The nanobody covers a helical surface on a DUF1700 domain-containing protein from Pediococcus acidilactici, where aromatic and aliphatic side chains lie among acidic residues and lysines. Every structure and effect described here is a prediction, and none rests on a binding measurement.

The target sequence is MHEYIDELKSHLTELTAEEQLDVINFYTEYLADAGIETYAAAVDKLGTPVQLARKVLADYSIKASQTMDDTCAQT

The starting nanobody is QVQLQESGGGLVQAGGSLRLSCAASGSSIFVKSRGWYRQAPGKQRELLASISSDGSTNYADSVKDRFTISRDNAKNTVYLQINSLKPEDTAVYYCNSIRSGTNGAELTYWGQGTQVTVSS

Folding the sequences together gives this model.
Amino acid sequence: MHEYIDELKSHLTELTAEEQLDVINFYTEYLADAGIETYAAAVDKLGTPVQLARKVLADYSIKASQTMDDTCAQT
Amino acid sequence: QVQLQESGGGLVQAGGSLRLSCAASGSSIFVKSRGWYRQAPGKQRELLASISSDGSTNYADSVKDRFTISRDNAKNTVYLQINSLKPEDTAVYYCNSIRSGTNGAELTYWGQGTQVTVSS
Repeated sequence: MHEYIDELKSHLTELTAEEQLDVINFYTEYLADAGIETYAAAVDKLGTPVQLARKVLADYSIKASQTMDDTCAQT
Repeated sequence: QVQLQESGGGLVQAGGSLRLSCAASGSSIFVKSRGWYRQAPGKQRELLASISSDGSTNYADSVKDRFTISRDNAKNTVYLQINSLKPEDTAVYYCNSIRSGTNGAELTYWGQGTQVTVSS
């Protein structure tokens, strides 16, 4: 299991260290909660570490924009 | 990790009001929704209100005219205003946070609860 998470982290270098920690802690906790204990099972559920990292970076770019401007005032 | 802390509970007379607070600490990424639940002795935990990341609210029919959920993003805190309280509202009130990542990854976090007791 640590191997999956370590590999995921290695593909998140575009994020800050704090952002990387937030992401890896989330997926570490999710895999444990879901009872996913093997690398192969993690790949089956979440995709390869590279595939997951790509989706995370895309989603995080959207979230980072929202975080920088939490009160988007166009109502 | 995410930690949730409820406050604002206590003893109140029937017809009274309370404002419950739920402060979140730790990471706030991927938050999908924040919600309030209650559980009376011998009963299952029931959803009262939720607020989605886009600000949309949802209420249980049993409370929708008396309870109001709101949030303060700067304080990472959600509130539940509970009005016109009845003895049947006596319960432990819990907040939660639902975080959703990619590919259906979802985690739910719970606070420890705050007691609300409605007398008379």

Residues are numbered sequentially along each chain, without an antibody numbering scheme. In the starting model, Ile29 of the binder's CDR1 lies against target Asp22, Val23 and Tyr60, while binder Phe30 meets target Phe26. CDR3 supplies the rest of the interface, reaching from target Phe26, Tyr27, Glu29, Tyr30 and Asp33 across to Leu46 and Lys55. Each variant carries one or more swaps in the binder and is compared with the incumbent, the best design up to that point, which is initially the starting nanobody.

With tryptophan in place of Asn103 in CDR3, the variant is predicted to bind more weakly. The asparagine hydrogen-bonds to the backbone of target Leu46 and to Lys55. The indole still touches both residues but makes neither bond, and its added surface apparently does not compensate.

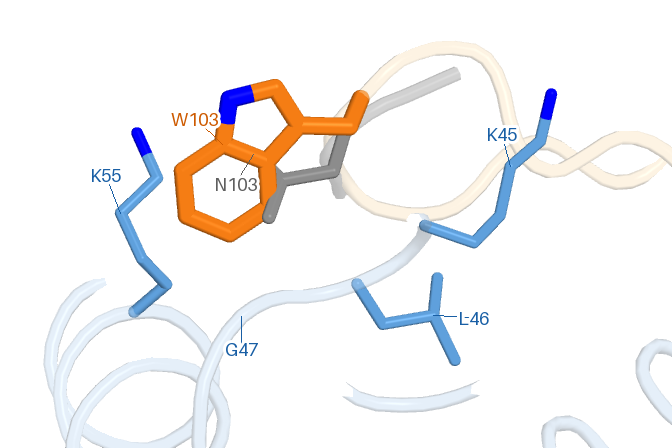
Tryptophan in place of Asn103 near target Leu46 and Lys55, with the old side chain gray, the new one orange and target residues blue. Dashes in these pictures mark polar contacts in a single prediction; the description keeps to bonds found in a majority of the models.

Arginine in place of Leu107, further along CDR3, lowers predicted affinity. The leucine lies across target Phe26, Glu29, Tyr30 and Asp33. The acids might seem to invite a positive charge, but the variant cannot be placed reliably on the target. A nonpolar fit against the aromatic rings may matter more.

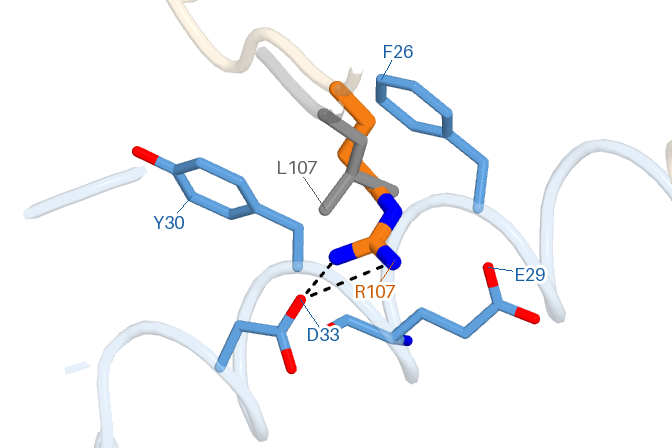
Arginine in place of Leu107, with target Phe26, Glu29, Tyr30 and Asp33.

A variant with leucine in place of Ser100 and alanine in place of Gly101 ranks lower. Both original CDR3 residues graze target Phe26, and the glycine also brushes Tyr27. The new binding arrangement is too uncertain to interpret, so neither swap can be singled out.

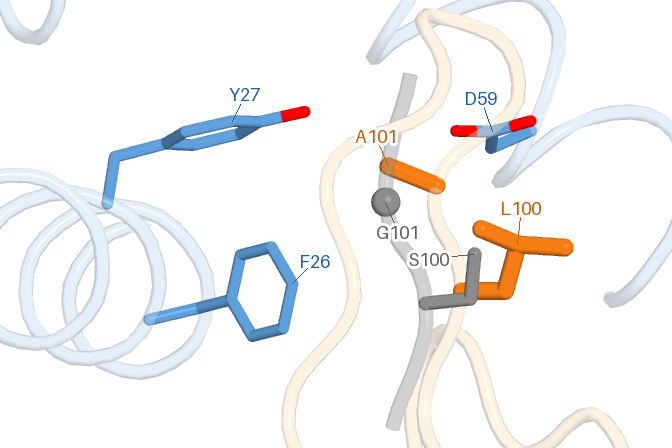
Leucine in place of Ser100 and alanine in place of Gly101, with target Phe26, Tyr27 and Asp59.

When arginine in place of Asn103 is combined with lysine in place of Leu107, predicted affinity falls. No dependable model of the complex emerges. The pair puts a positive charge near target Lys55 and another where leucine covered the aromatic rings, and either could be responsible.

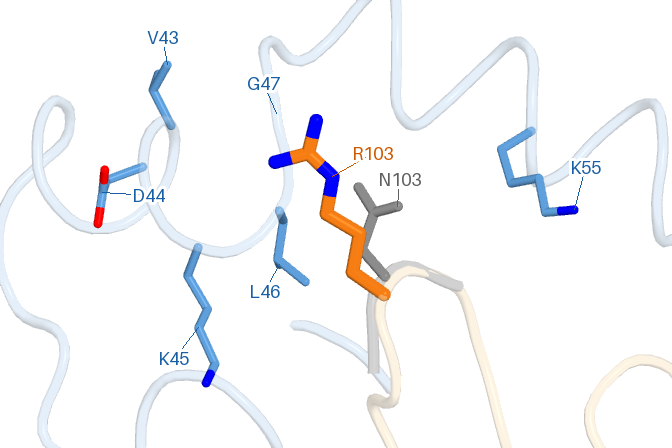
Arginine in place of Asn103, with target Lys45, Leu46 and Lys55 among the residues drawn.

On its own, alanine in place of Gly101 is predicted to be deleterious. The methyl group rests on target Phe26, but the neighboring contacts rearrange. Binder Thr102 loses its backbone hydrogen bond to target Tyr27 and its contact with Lys55, gaining a bond to Asp59, while binder Asn103 trades the Leu46 backbone for Tyr27. Glycine probably permits a loop shape that alanine disturbs.

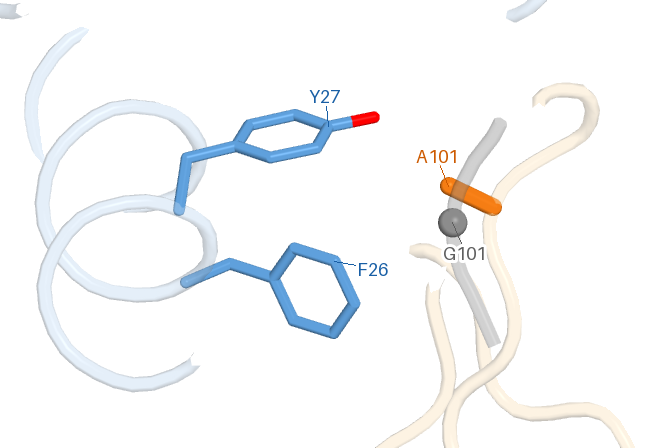
Alanine in place of Gly101, beside target Phe26 and Tyr27.

Leucine in place of Ala105 ranks lower than the incumbent. This CDR3 alanine nestles against target Phe26, Tyr27 and Tyr30, whereas leucine keeps only Tyr30 and reaches toward Leu46. Binder Asn103 loses its hold on Leu46, and binder Ile29 leaves Val23. The space among the rings seems too small for the larger side chain.

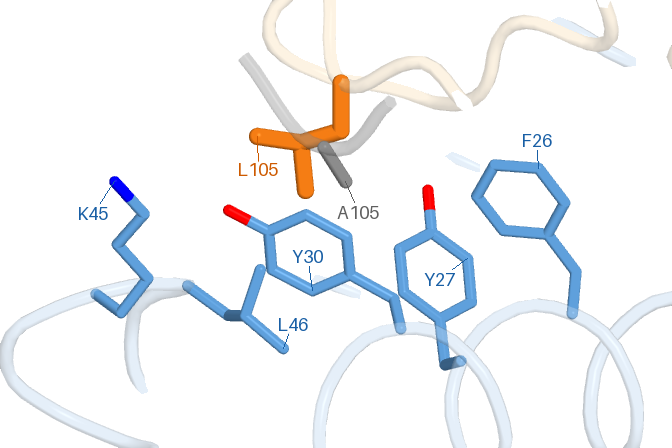
Leucine in place of Ala105, with target Phe26, Tyr27, Tyr30 and Leu46.

With alanine in place of Thr102, the nanobody is predicted to bind more tightly, and this variant becomes the incumbent. The threonine's side-chain hydrogen bond to target Tyr27 and its contact with Lys55 disappear, but the backbone bond to Tyr27 survives, and binder Asn103 now leans on Lys55. The hydroxyl appears dispensable, and a smaller residue may let the loop settle more comfortably.

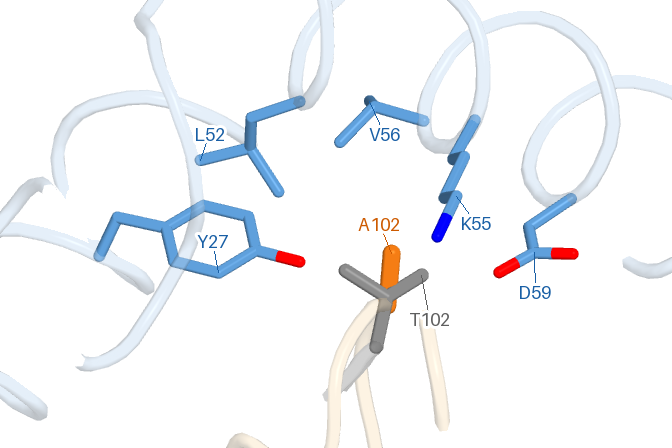
Alanine in place of Thr102, with target Tyr27, Leu52, Lys55, Val56 and Asp59.

Arginine in place of Ser28 in CDR1 raises predicted affinity and joins Ala102 in the incumbent. Neither side chain touches the target consistently, and binder Asn103 ceases to lean on Lys55, so the contacts do not explain the gain. Long-range attraction to the acidic target is one untested possibility.

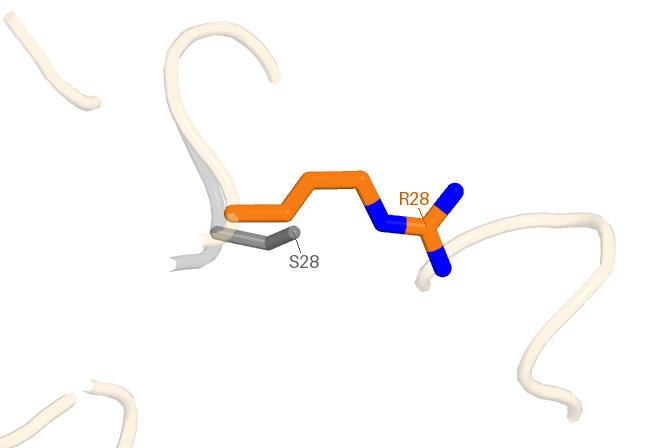
Arginine in place of Ser28, with no target residue close enough to be drawn.

The variant with valine in place of Ala105 ranks far lower. Valine retains target Phe26 and Tyr30 and adds Leu46, but loses Tyr27. Binder Asn103 also pulls away from Leu46 and Leu52, and binder Ile29 from Tyr60. As with leucine, extra bulk here seems to displace other parts of the interface.

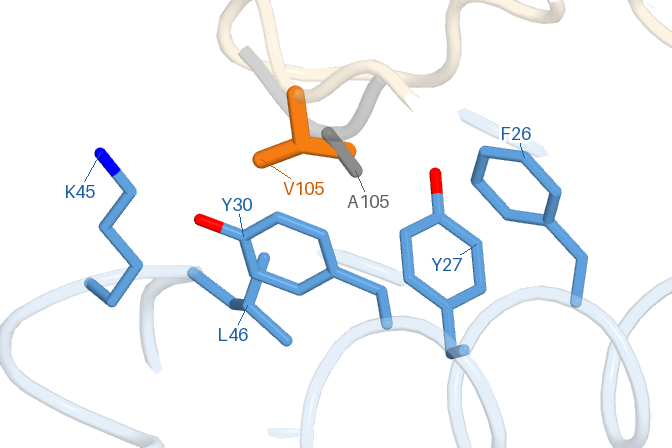
Valine in place of Ala105, with target Phe26, Tyr27, Tyr30 and Leu46.

Glycine in place of Asn103, together with phenylalanine in place of Tyr109, is predicted to be beneficial, and both CDR3 swaps are carried forward. Glycine gives up the hydrogen bonds to target Leu46 and Lys55 and only skims Lys45, Leu46 and Leu52. Phenylalanine stays against target Glu29 without the tyrosine's hydrogen bond. Lost contacts offer no direct explanation for a gain; glycine may relax the turn, but neither swap is tested alone.

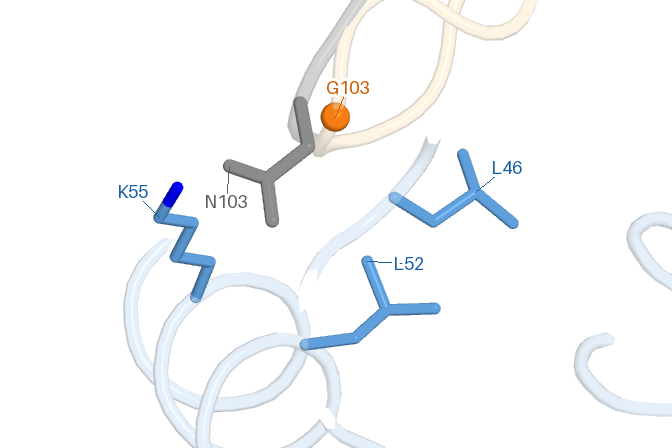
Glycine in place of Asn103, with target Leu46, Leu52 and Lys55.

Tyrosine in place of Phe30 in the binder's CDR1 is predicted to be roughly neutral, and the incumbent stands. The phenylalanine now touches target Phe26 and Tyr27, while tyrosine keeps only Phe26. The ring seems to do the work, with no evident benefit from a hydroxyl.

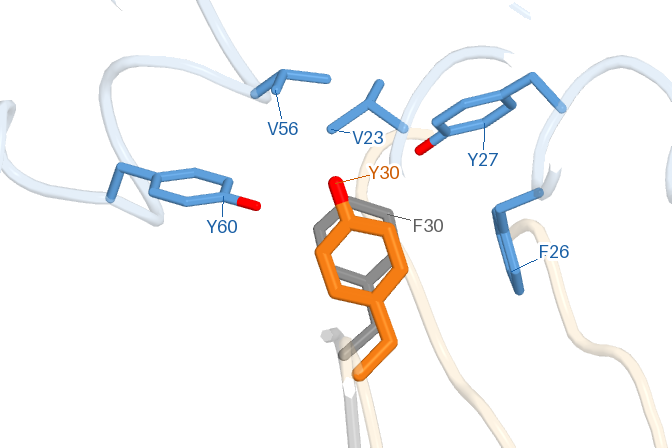
Tyrosine in place of binder Phe30, with target Val23, Phe26, Tyr27, Val56 and Tyr60.

With glycine in place of Ser27 and tyrosine in place of Arg99, predicted affinity falls sharply. In CDR1, the serine's contact with target Asp22 dwindles to a graze, and framework Gln1 leaves target Asn25. In CDR3, tyrosine meets Phe26 as arginine did, but removes a positive charge facing an acidic target. The contributions cannot be separated.

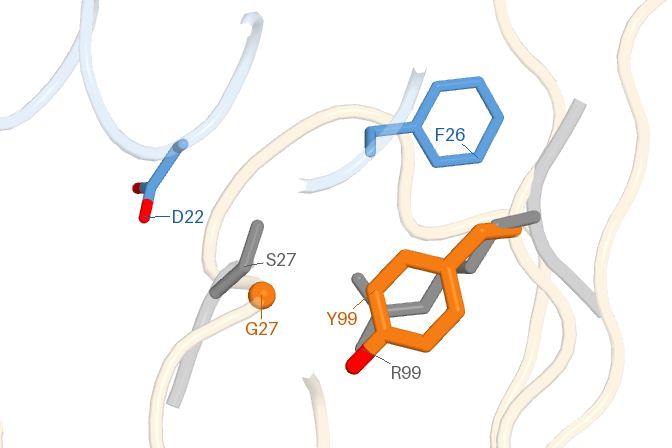
Glycine in place of Ser27 and tyrosine in place of Arg99, with target Asp22 and Phe26.

Proline in place of Gly103 ranks lower. It makes no lasting contact with the target, and the loop's bonding shifts. Binder Ala102 loses its backbone bond to Tyr27 and its contact with Lys55, and binder Ala105 leaves Phe26. New backbone bonds from binder Gly101 to target Tyr27 and from Gly104 to target Tyr30 do not make up for this, suggesting that proline imposes a less suitable turn.

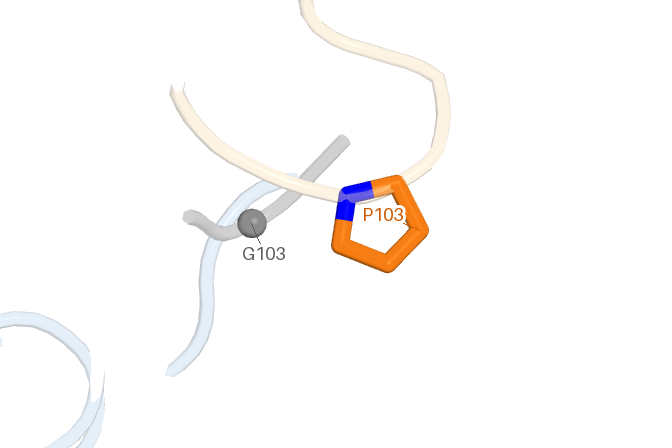
Proline in place of Gly103, with the old binder laid onto the new pose and no target residue near enough to be drawn.

The pairing of methionine in place of Ile29 with leucine in place of Ala102 is predicted to bind much more weakly. Methionine abandons target Asp22 and Val23 for Tyr60 and a backbone bond to Lys63. Leucine keeps the alanine's links to Tyr27, Lys55 and Val56 and adds Leu52. Binder Ser27 gains a bond to Asp22 and binder Phe30 reaches Val23, but Ala105 loses target Tyr27. The binder appears to shift, and this variant alone cannot show which swap is responsible.

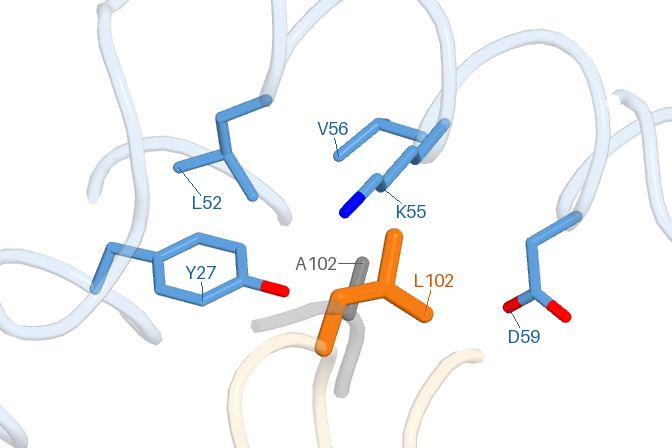
Leucine in place of Ala102, with target Tyr27, Leu52, Lys55, Val56 and Asp59.

For arginine in place of binder Phe30, predicted affinity is far lower. The contacts with target Phe26 and Tyr27 vanish, and the arginine finds no stable partner. Since tyrosine is tolerated, the likely cause is the exchange of an aromatic ring for a flexible, charged chain.

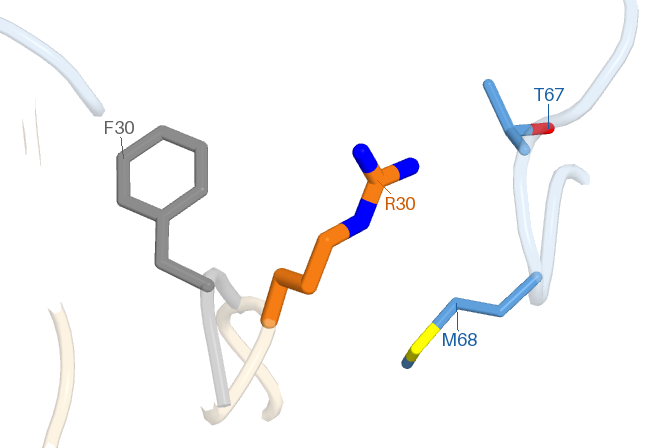
Arginine in place of Phe30, with the old binder laid onto the new pose and target Thr67 and Met68 drawn.

Leucine in place of Gly103, accompanied by glutamate in place of Leu107, is predicted to be deleterious. The new leucine makes fuller contact with target Leu46, Leu52 and Lys55. The glutamate still lies along Phe26, Glu29 and Tyr30, but brings its negative charge close to Glu29 and Asp33, and binder Phe109 loses Glu29. Repulsion is a plausible cause, although bulk at position 103 may also contribute.

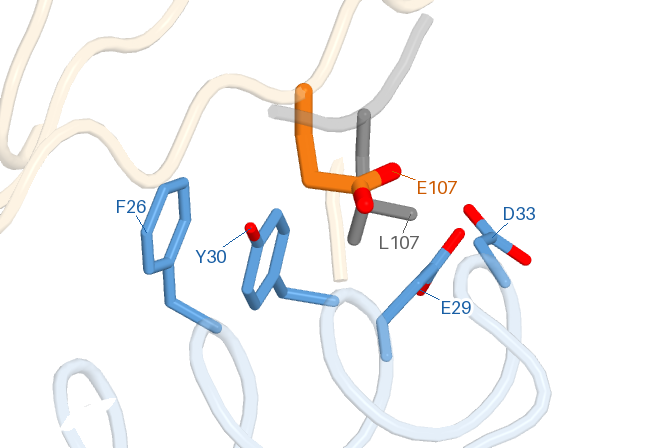
Glutamate in place of Leu107, with target Phe26, Glu29, Tyr30 and Asp33.

A variant carrying valine in place of Arg99 and isoleucine in place of Ala105 ranks far lower. Both original residues touch target Phe26, and the alanine also meets Tyr27 and Tyr30, but the new complex is too uncertain to read. Crowding at position 105 would match the leucine and valine results there, though losing the arginine may matter too.

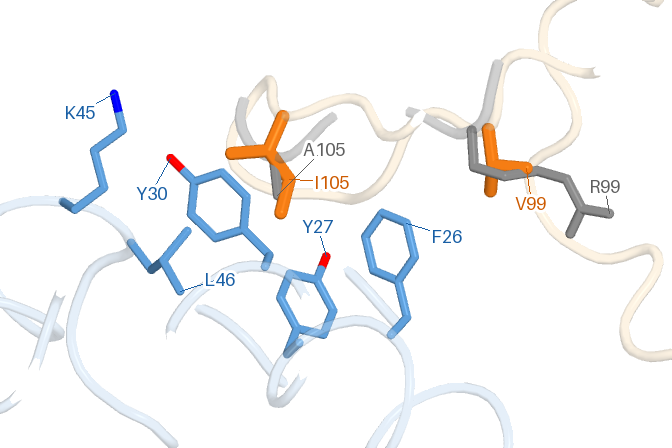
Valine in place of Arg99 and isoleucine in place of Ala105, with target Phe26, Tyr27, Tyr30 and Leu46.

Taken alone, leucine in place of Ala102 is predicted to bind much more weakly. The backbone bond to target Tyr27 and the Lys55 contact persist, but the side chain exchanges nonpolar Val56 for charged Asp59. This swap is therefore enough for a large loss without methionine at position 29. With alanine also outranking threonine, the site appears to have little room.

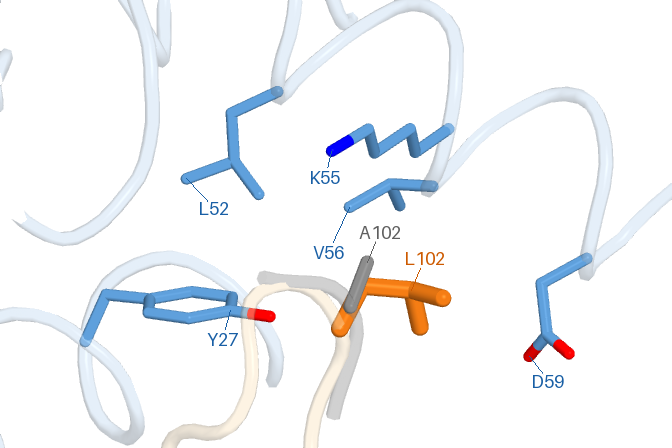
Leucine in place of Ala102, with target Tyr27, Leu52, Lys55, Val56 and Asp59.

The best design overall carries arginine in place of Ser28, alanine in place of Thr102, glycine in place of Asn103 and phenylalanine in place of Tyr109. It ranks far higher than the starting nanobody, and its interface is predicted with confidence.

Its sequence is QVQLQESGGGLVQAGGSLRLSCAASGSRIFVKSRGWYRQAPGKQRELLASISSDGSTNYADSVKDRFTISRDNAKNTVYLQINSLKPEDTAVYYCNSIRSGAGGAELTFWGQGTQVTVSS

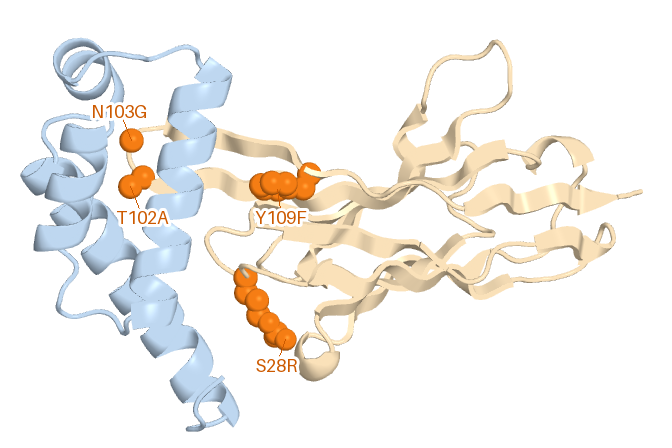
The whole final complex, with the target pale blue, the binder pale orange and the side chains that differ from the start as orange spheres.

The predictions favor a binder that fits closely around the target's Phe26, Tyr27 and Tyr30. On the binder, this means an aromatic ring at position 30, nonpolar leucine at 107, and small residues at the tip of CDR3: glycine at 101, alanine at 105, and alanine at 102, whose backbone bonds to target Tyr27. Binder Ser27 and Ile29 cover target Asp22 and Val23, and Arg99 meets Phe26, although these positions are changed only alongside others. Arg28 is favored without any direct contact, and Gly103 and Phe109 are favored as a pair. The predictions argue against extra bulk at 102 or 105, tryptophan or proline at 103, arginine at 30, and probably charge of either sign at 107. On this surface, a compact CDR3 seated against the aromatic rings is expected to do more for affinity than larger side chains or additional side-chain hydrogen bonds.